Substitutions in a minibinder against a DUF5872 domain protein

The target is a DUF5872 domain-containing protein from a viral metagenome, possibly one domain of it: MATRKQILRTYKSWRRNNPTTHQRTLQLKRCGKKCFLGSKKSFPICNAGSCKRSKGGIMSAYIRAREMTRRARDRTIEKHRAPYYYVIAKKAKTLLKRLFSSSRKTRKSRT

The starting design is a 66-residue minibinder: SERRRRERRELRDIAEIGAEMAARSSDPSFRRRMRRVYRALRRGDFSDRTVRRLFALMRRLMPGLF

Predicted structure:
Amino acid sequence: MATRKQILRTYKSWRRNNPTTHQRTLQLKRCGKKCFLGSKKSFPICNAGSCKRSKGGIMSAYIRAREMTRRARDRTIEKHRAPYYYVIAKKAKTLLKRLFSSSRKTRKSRT
Amino acid sequence: SERRRRERRELRDIAEIGAEMAARSSDPSFRRRMRRVYRALRRGDFSDRTVRRLFALMRRLMPGLF
């Protein structure tokens, strides 16, 4: 599992490279739905101008989806939206596990 | 419950990331507010108010998320 500091470093790159609305439109056309965890152009996870998924983008999507799930459950937004955001958060977490696991060995008890 | 324990761990993880990011902010009031929320979560304060404050501060750290 990647360290929180490693995730933070990759997220700082995302602050610089996240796509604008126009860039998301181009990404959807060129790269397809792989660059978005939500419907249409929502919850982008690829760097602007690229079809390559960003660890920072996926982390950003995870944090936001967790927030929206809570807001739906607390009825700050429509309650029926909670499953939609929960699924996005789950997808993002699964992707983070794969990306950080494949790039380095786990440090847990097995060794 | 197990779901509750998992959610609390995840909130603490988010807050730790936020505290590390905020430590690099030039705004000392913002740094202080993020530290305060992080410490509250560490003490076991998972009230709706504390969690809302966490996400409000995280939104300011991560502009352009939407």
């Amino acid at each position: 599992m990647a360290t929180r500091k490693q995730i933070l470093r990759t997220y700082k790159s995302w602050r610089r490279n996240n796509p604008t609305t126009h860039q998301r439109t181009l990404q959807l056309k060129r790269c397809g739905k792989k660059c978005f965890l939500g419907s249409k152009k929502s919850f982008p996870i690829c760097n602007a101008g690229s079809c390559k998924r960003s660890k920072g983008g996926i982390m950003s999507a995870y944090i936001r989806a967790r927030e929206m799930t809570r807001r739906a459950r607390d009825r700050t937004i429509e309650k029926h939206r909670a499953p939609y955001y929960y699924v996005i958060a789950k997808k993002a977490k699964t992707l983070l596990k794969r990306l950080f696991s494949s790039s380095r060995k786990t440090r847990k008890s097995r060794t | 419950s197990e779901r509750r324990r998992r959610e609390r761990r995840e909130l603490r993880d988010i807050a730790e990331i936020g505290a590390e990011m905020a430590a690099r902010s030039s705004d000392p009031s913002f740094r202080r507010r993020m530290r305060r929320v992080y410490r509250a979560l560490r003490r076991g304060d998972f009230s709706d108010r504390t969690v809302r404050r966490l996400f409000a501060l995280m939104r300011r750290l991560m502009p352009g998320l939407f």

The site is mostly helical and rich in basic residues. Target L8, Y11, W14, M59 and I63 offer nonpolar surface, as do the loop residues F43 and P44, while R4, R24, R64, R66, R70, R73 and K93 supply positive charge. The binder meets it with helix 1, helix 3 and a C-terminal loop. All structures and changes in binding described here are computed, and none is measured. Every substitution is in the binder, and each trial is built on and compared with the incumbent, the best design so far.

Trial 1 makes E20→Q, R24→K, F46→Y and F66→Q, and predicted affinity is about the same. In helix 1, Q20 rests on target R4 instead of K5, and K24 trades a like-charge approach to target K12 for packing on L8. Y46 has no steady partner. Q66 gives up the phenyl ring's packing on target F43 and R64, but the loop backbone gains hydrogen bonds to target W14 and R24. Gains and losses may cancel, and the starting design remains the incumbent.

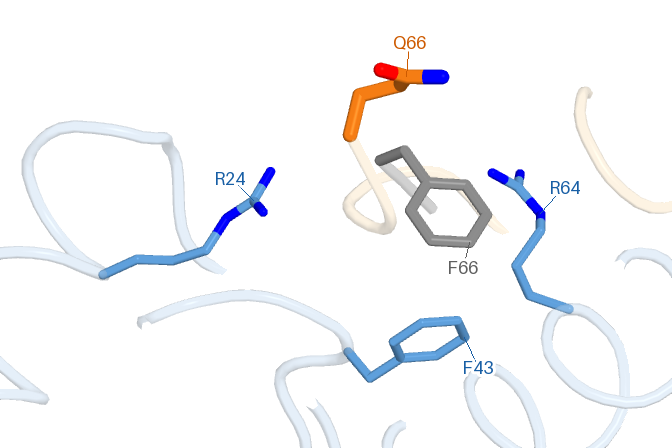
F66→Q beside target R24, F43 and R64, with the old side chain gray, the new one orange and target residues blue. In every panel, a dashed line is a polar contact in that particular model; the description keeps to bonds found in a majority of the models.

Trial 2, with E7→K, F46→I and R59→Q, is inferior by the score. In the incumbent, E7 forms a salt bridge with target R73 and R59 forms one with target E67, while F46 only grazes the target. The variant cannot be placed reliably, so the loss of these charge pairs is an inferred cause.

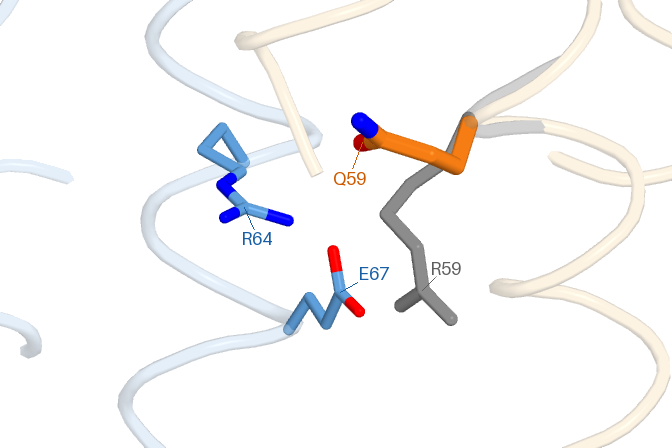
R59→Q overlaid on the incumbent's pose, with target R64 and E67.

Trial 3 pairs F55→L with L61→K, and predicted affinity is lower. Both sit in helix 3, where F55 lies against target I63, R66 and E67, and L61 brushes target R15. No dependable pose emerges. Leucine may cover less surface than the ring does, and lysine would bring positive charge near an arginine.

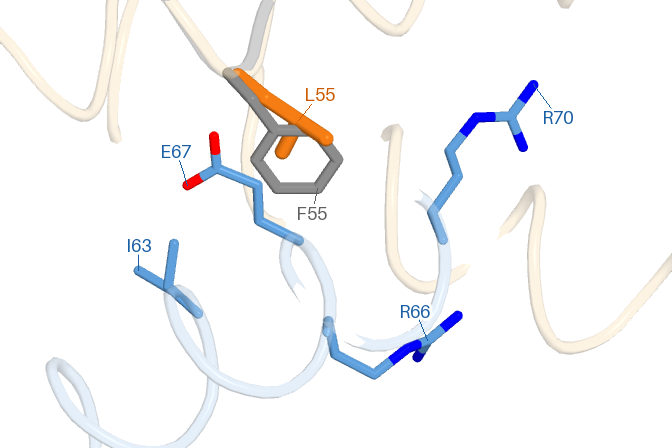
F55→L overlaid on the incumbent's pose, with target I63, R66, E67 and R70.

In trial 4, E16→R and R59→I give lower predicted affinity. The original residues form salt bridges, E16 with target R4 and R59 with target E67. The new contacts are uncertain, but arginine would repel R4 and isoleucine cannot pair with E67. Any relief from removing R59's charge near target R64 and R71 appears insufficient.

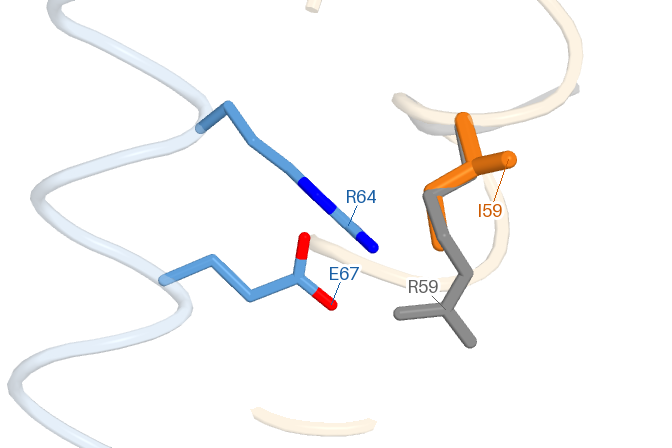
R59→I on the incumbent's pose, near target R64 and E67.

Trial 5 combines D48→Y, M62→L and P63→W and is inferior by the score. The incumbent's D48 pairs with target R70, M62 nestles against target Y11 and I63, and P63 makes only glancing contact. Losing the acid or reshaping the loop could each be costly, though the variant's placement is too uncertain to tell.

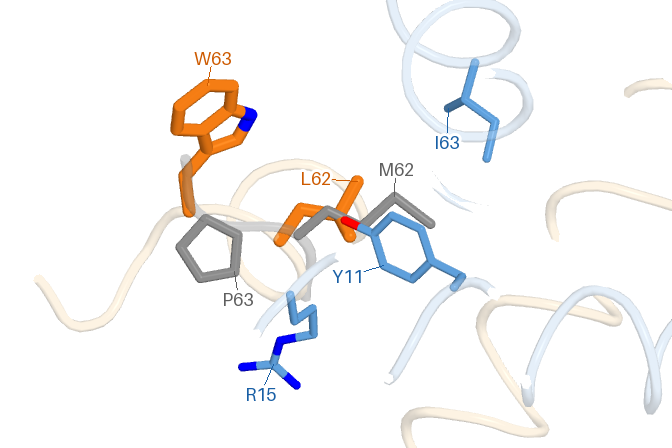
M62→L and P63→W on the incumbent's pose, with target Y11, R15 and I63.

Trial 6 introduces E10→L, I17→D, F55→Y and G64→P. Predicted affinity is lower, and the complex is poorly defined. Leucine cannot keep E10's salt bridges to target R66 and K93, and aspartate puts a charge where I17 leans on target R4 and M59. The added hydroxyl at 55 and a stiffer loop at 64 may also matter.

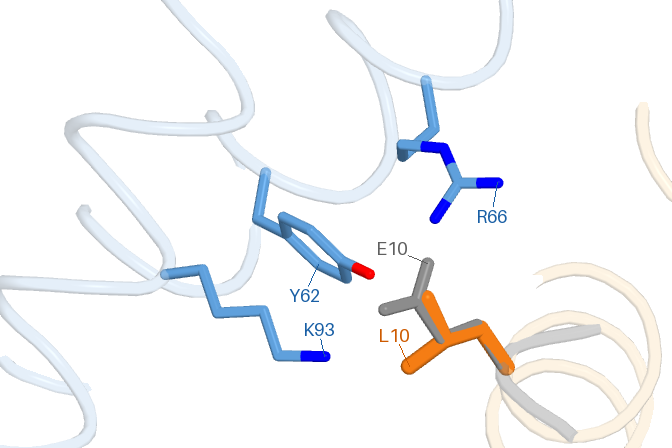
E10→L on the incumbent's pose, among target Y62, R66 and K93.

With R24→F and V51→W, trial 7 is inferior by the score. Binder R24 sits near the like-charged target K12, and V51 touches target R70. Phenylalanine would remove that repulsion, but tryptophan may be too bulky for valine's place. Without a trustworthy pose, this is conjecture.

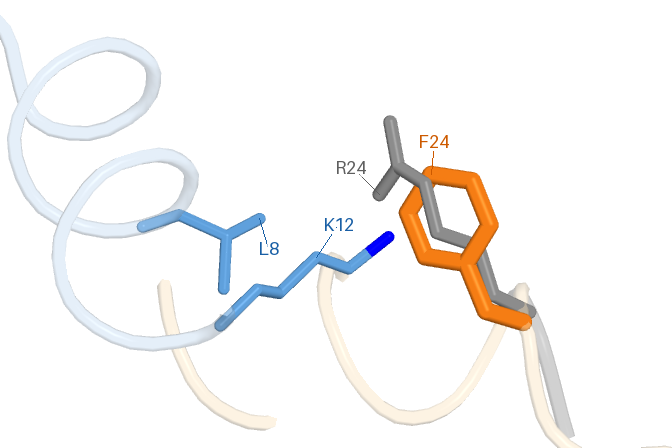
R24→F overlaid on the incumbent's pose, beside target L8 and K12.

Trial 8 makes E7→D and F66→M, and predicted affinity is higher. D7 keeps the salt bridge to target R73 and adds one to R66. At the C terminus, M66 retains the packing on target F43 and R64, reaches M68 as well, and hydrogen bonds through its backbone to target R24. A flexible side chain may fit here better than a rigid ring, although either substitution could account for the gain. Both pass into the new incumbent.

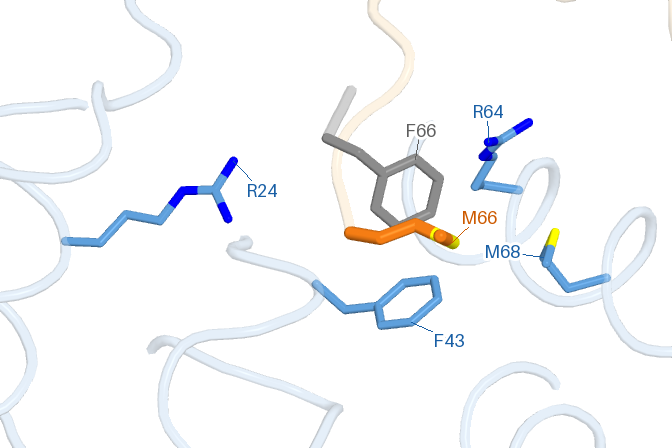
F66→M with target R24, F43, R64 and M68.

Trial 9, carrying I17→F, D48→S and L65→F, is superior by the score. Where I17 contacts target M59 alone, F17 spreads across L8, Y11, M59 and I63, a nonpolar patch that plausibly suits the larger ring. F65 keeps target W14, exchanges N18 for P44 and gains a backbone hydrogen bond to target R24. Against this, S48 loses the salt bridge to target R70, and binder M62 leaves target M59. All three substitutions are carried forward.

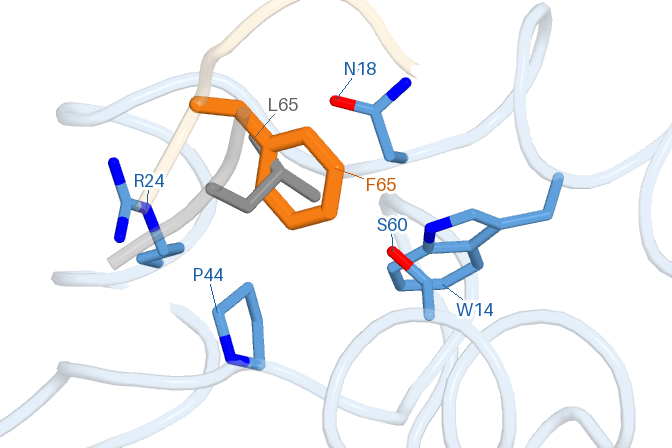
L65→F with target W14, N18, R24, P44 and S60.

In trial 10, D7→E, E16→D and R59→N give far lower predicted affinity. Each position holds a salt bridge in the incumbent: D7 to target R66 and R73, E16 to R4, and R59 to E67. No reliable arrangement is found. The shorter D16 may fall short of its partner, and neutral N59 cannot replace an ion pair.

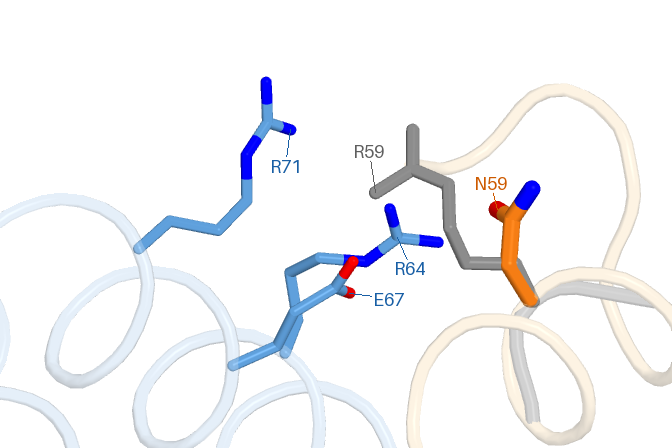
R59→N on the incumbent's pose, with target R64, E67 and R71.

Trial 11 makes two reversions, D7→E and F65→L, and predicted affinity is higher. E7 pairs with target R73 but lets go of R66. L65 lies on target N18 and P44, without F65's contact with W14 or its backbone bond to target R24. Elsewhere, binder E20 gains a salt bridge to target R4, and L61 loses a backbone bond to target R15. These contacts do not readily explain the improvement. The variant becomes the incumbent, differing from the start by F17, S48 and M66.

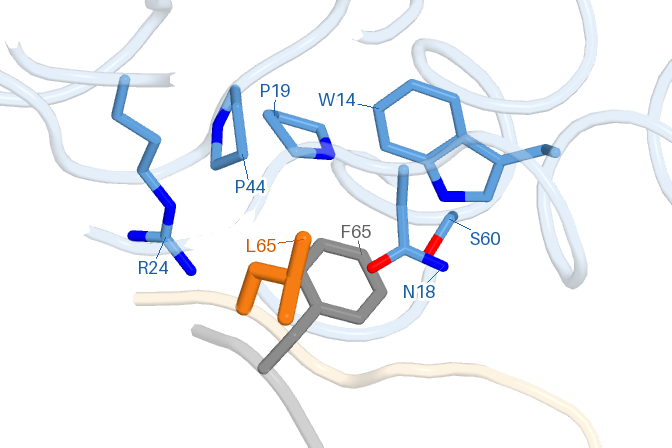
F65→L with target W14, N18, P19, R24, P44 and S60.

Trial 12 brings E7→H, E16→Y, F55→Y and L61→Y, and is far inferior by the score. The binder shifts on the target. H7 hydrogen bonds to target R66 in place of the R73 salt bridge, and Y16 merely packs against target R4. Y55 keeps the old ring's partners and adds target R70, but Y61 loses a backbone bond to target Y11, and L65 leaves target P44. Removing two acids from a basic site is a likely contributor.

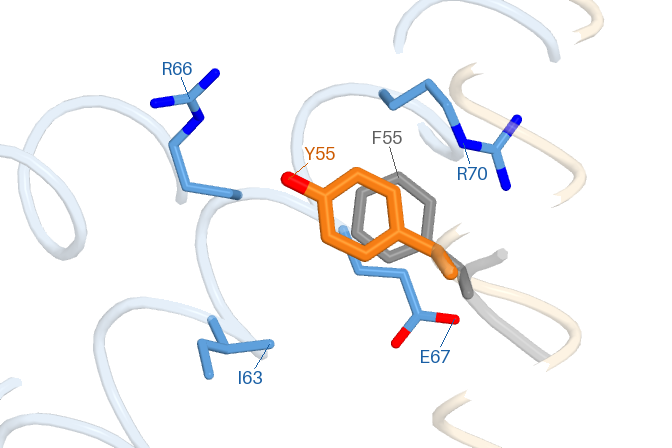
F55→Y with target I63, R66, E67 and R70.

For trial 13, with D13→E, S48→D and M66→F, predicted affinity is far lower. This is despite new salt bridges from E13 to target K93 and from D48 to target R70. F66 holds only target R64, losing F43, M68 and the backbone bond to target R24, which binder G64 takes up. L65 also moves from target P44 to R64. The rearranged loop seems to cost more than the charge pairs return.

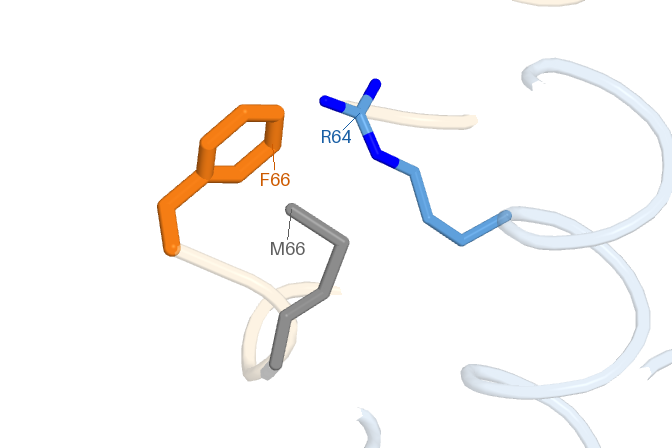
M66→F beside target R64, with the incumbent binder laid onto the variant's pose.

Trial 14 uses just D13→E and M66→F, and it too is far inferior by the score. D13 has no steady partner in the incumbent, whereas M66 sits against target F43, R64 and M68. The variant's pose is unresolved, but those contacts point toward position 66.

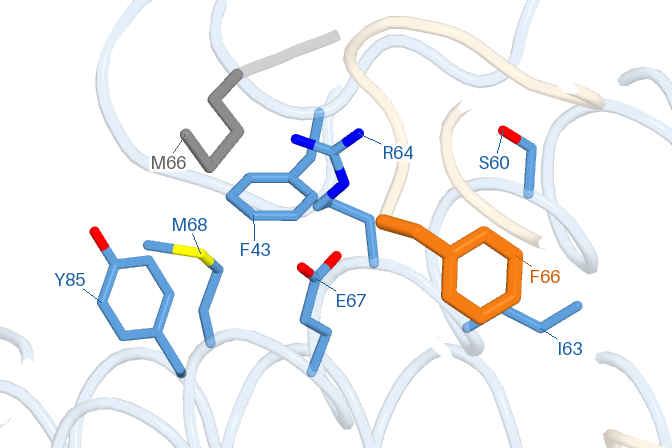
M66→F on the incumbent's pose, with target residues including F43, R64, M68 and Y85.

Trial 15 couples A23→E with M66→F. Predicted affinity is far lower, again with no settled pose. A23, in helix 1, makes no lasting target contact. M66→F now accompanies a large loss in three combinations, which strongly suggests that methionine matters in this incumbent, although the substitution is not tested alone.

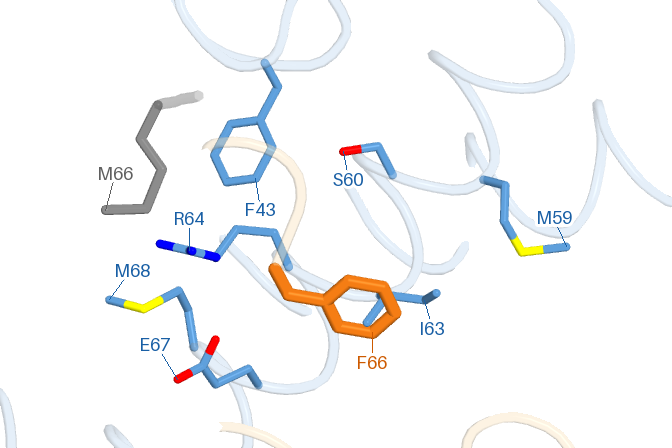
M66→F on the incumbent's pose, with target residues including F43, M59, R64 and M68.

Trial 16, with E10→Y and F55→R, is far inferior by the score. Both original residues lean on target R66, and E10 also forms salt bridges with it and with target K93. The new contacts cannot be read with confidence. Tyrosine would forfeit those bridges, and arginine would replace a ring on target I63 with a positive charge beside R66.

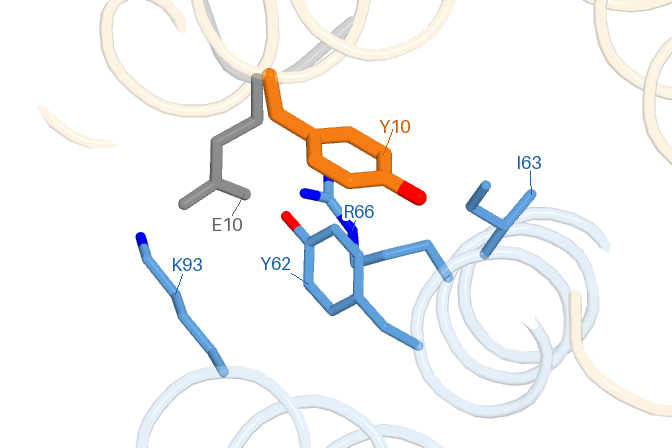
E10→Y overlaid on the incumbent's pose, with target Y62, I63, R66 and K93.

Trial 17 makes E7→K, M58→E, L61→I and M62→R, and predicted affinity is far lower. In the incumbent, both methionines cover target I63, M62 also touches Y11 and S60, and the backbones of L61 and M62 bond to Y11. The variant has no credible placement. Charges on this largely nonpolar surface are probably unfavorable, as is a lysine facing target R73.

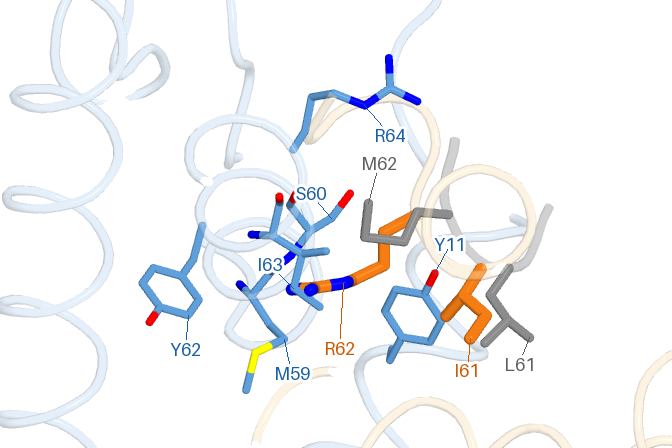
M62→R and L61→I on the incumbent's pose, with target Y11, M59, S60, Y62, I63 and R64.

Trial 18 combines D13→E, R42→E, S48→D and R60→E, and predicted affinity is far higher. D48 restores the salt bridge to target R70, which S48 only skims. E13, E42 in helix 2 and E60 have no steady target contacts, though the former R60 grazes target R15. Binder E10 gains packing on target K93, L61 switches its backbone bond from target Y11 to R15, and M62 leaves target S60 and I63 and gains W14. Because D13→E and S48→D also appear in trial 13, they do not ensure a gain. A reasonable inference is that a less positive binder suits this basic target, even where the changed residues do not touch it. All four substitutions are kept.

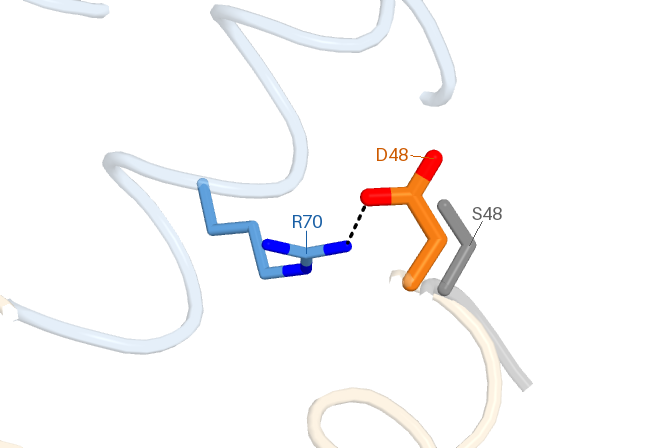
S48→D with target R70.

The best design overall comes from trial 18. It differs from the start by D13→E, I17→F, R42→E, R60→E and F66→M, its modelled interface is confident, and its predicted affinity is far higher than the starting design's.

Its sequence is: SERRRRERRELREIAEFGAEMAARSSDPSFRRRMRRVYRALERGDFSDRTVRRLFALMRELMPGLM

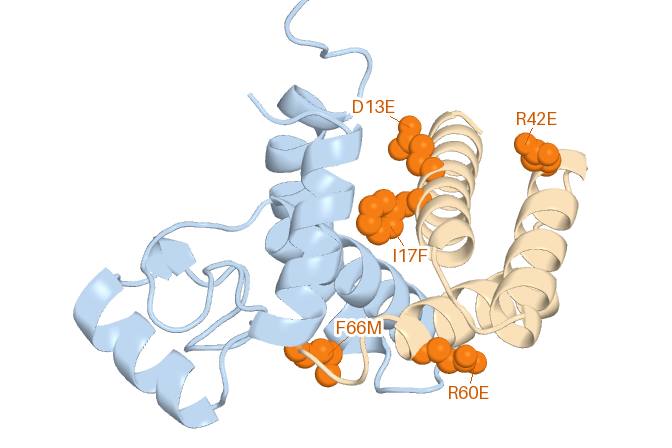
The whole final complex, with the target pale blue, the binder pale orange and side chains that differ from the start as orange spheres.

The predictions favor a binder with a nonpolar center and acids facing the target's basic residues. Binder E7 pairs with target R73, E10 with R66 and K93, E16 and E20 with R4, and D48 with R70. Either acid can serve at position 7, and the bridge at 48 can be spared when other changes compensate. Arginine fits where the target offers an acid, with binder R59 at E67 and R52 at D74. Glutamates at 42 and 60 belong to the best combination despite making no steady contact.

For packing, the predictions favor an aromatic ring at binder position 17, spanning target I7, L8, Y11, M59 and I63, supported by binder I14, M21, F55 and M58. In the binder's loop they favor nonpolar M62 and L65, and especially a flexible methionine at 66 against target F43, R64 and M68.

They disfavor combinations that neutralize or reverse the acids at 7, 10 and 16, replace R59, put charge at 17, 55, 58 or 62, or return phenylalanine to 66. Since every trial changes several residues, each preference for a single position remains an inference.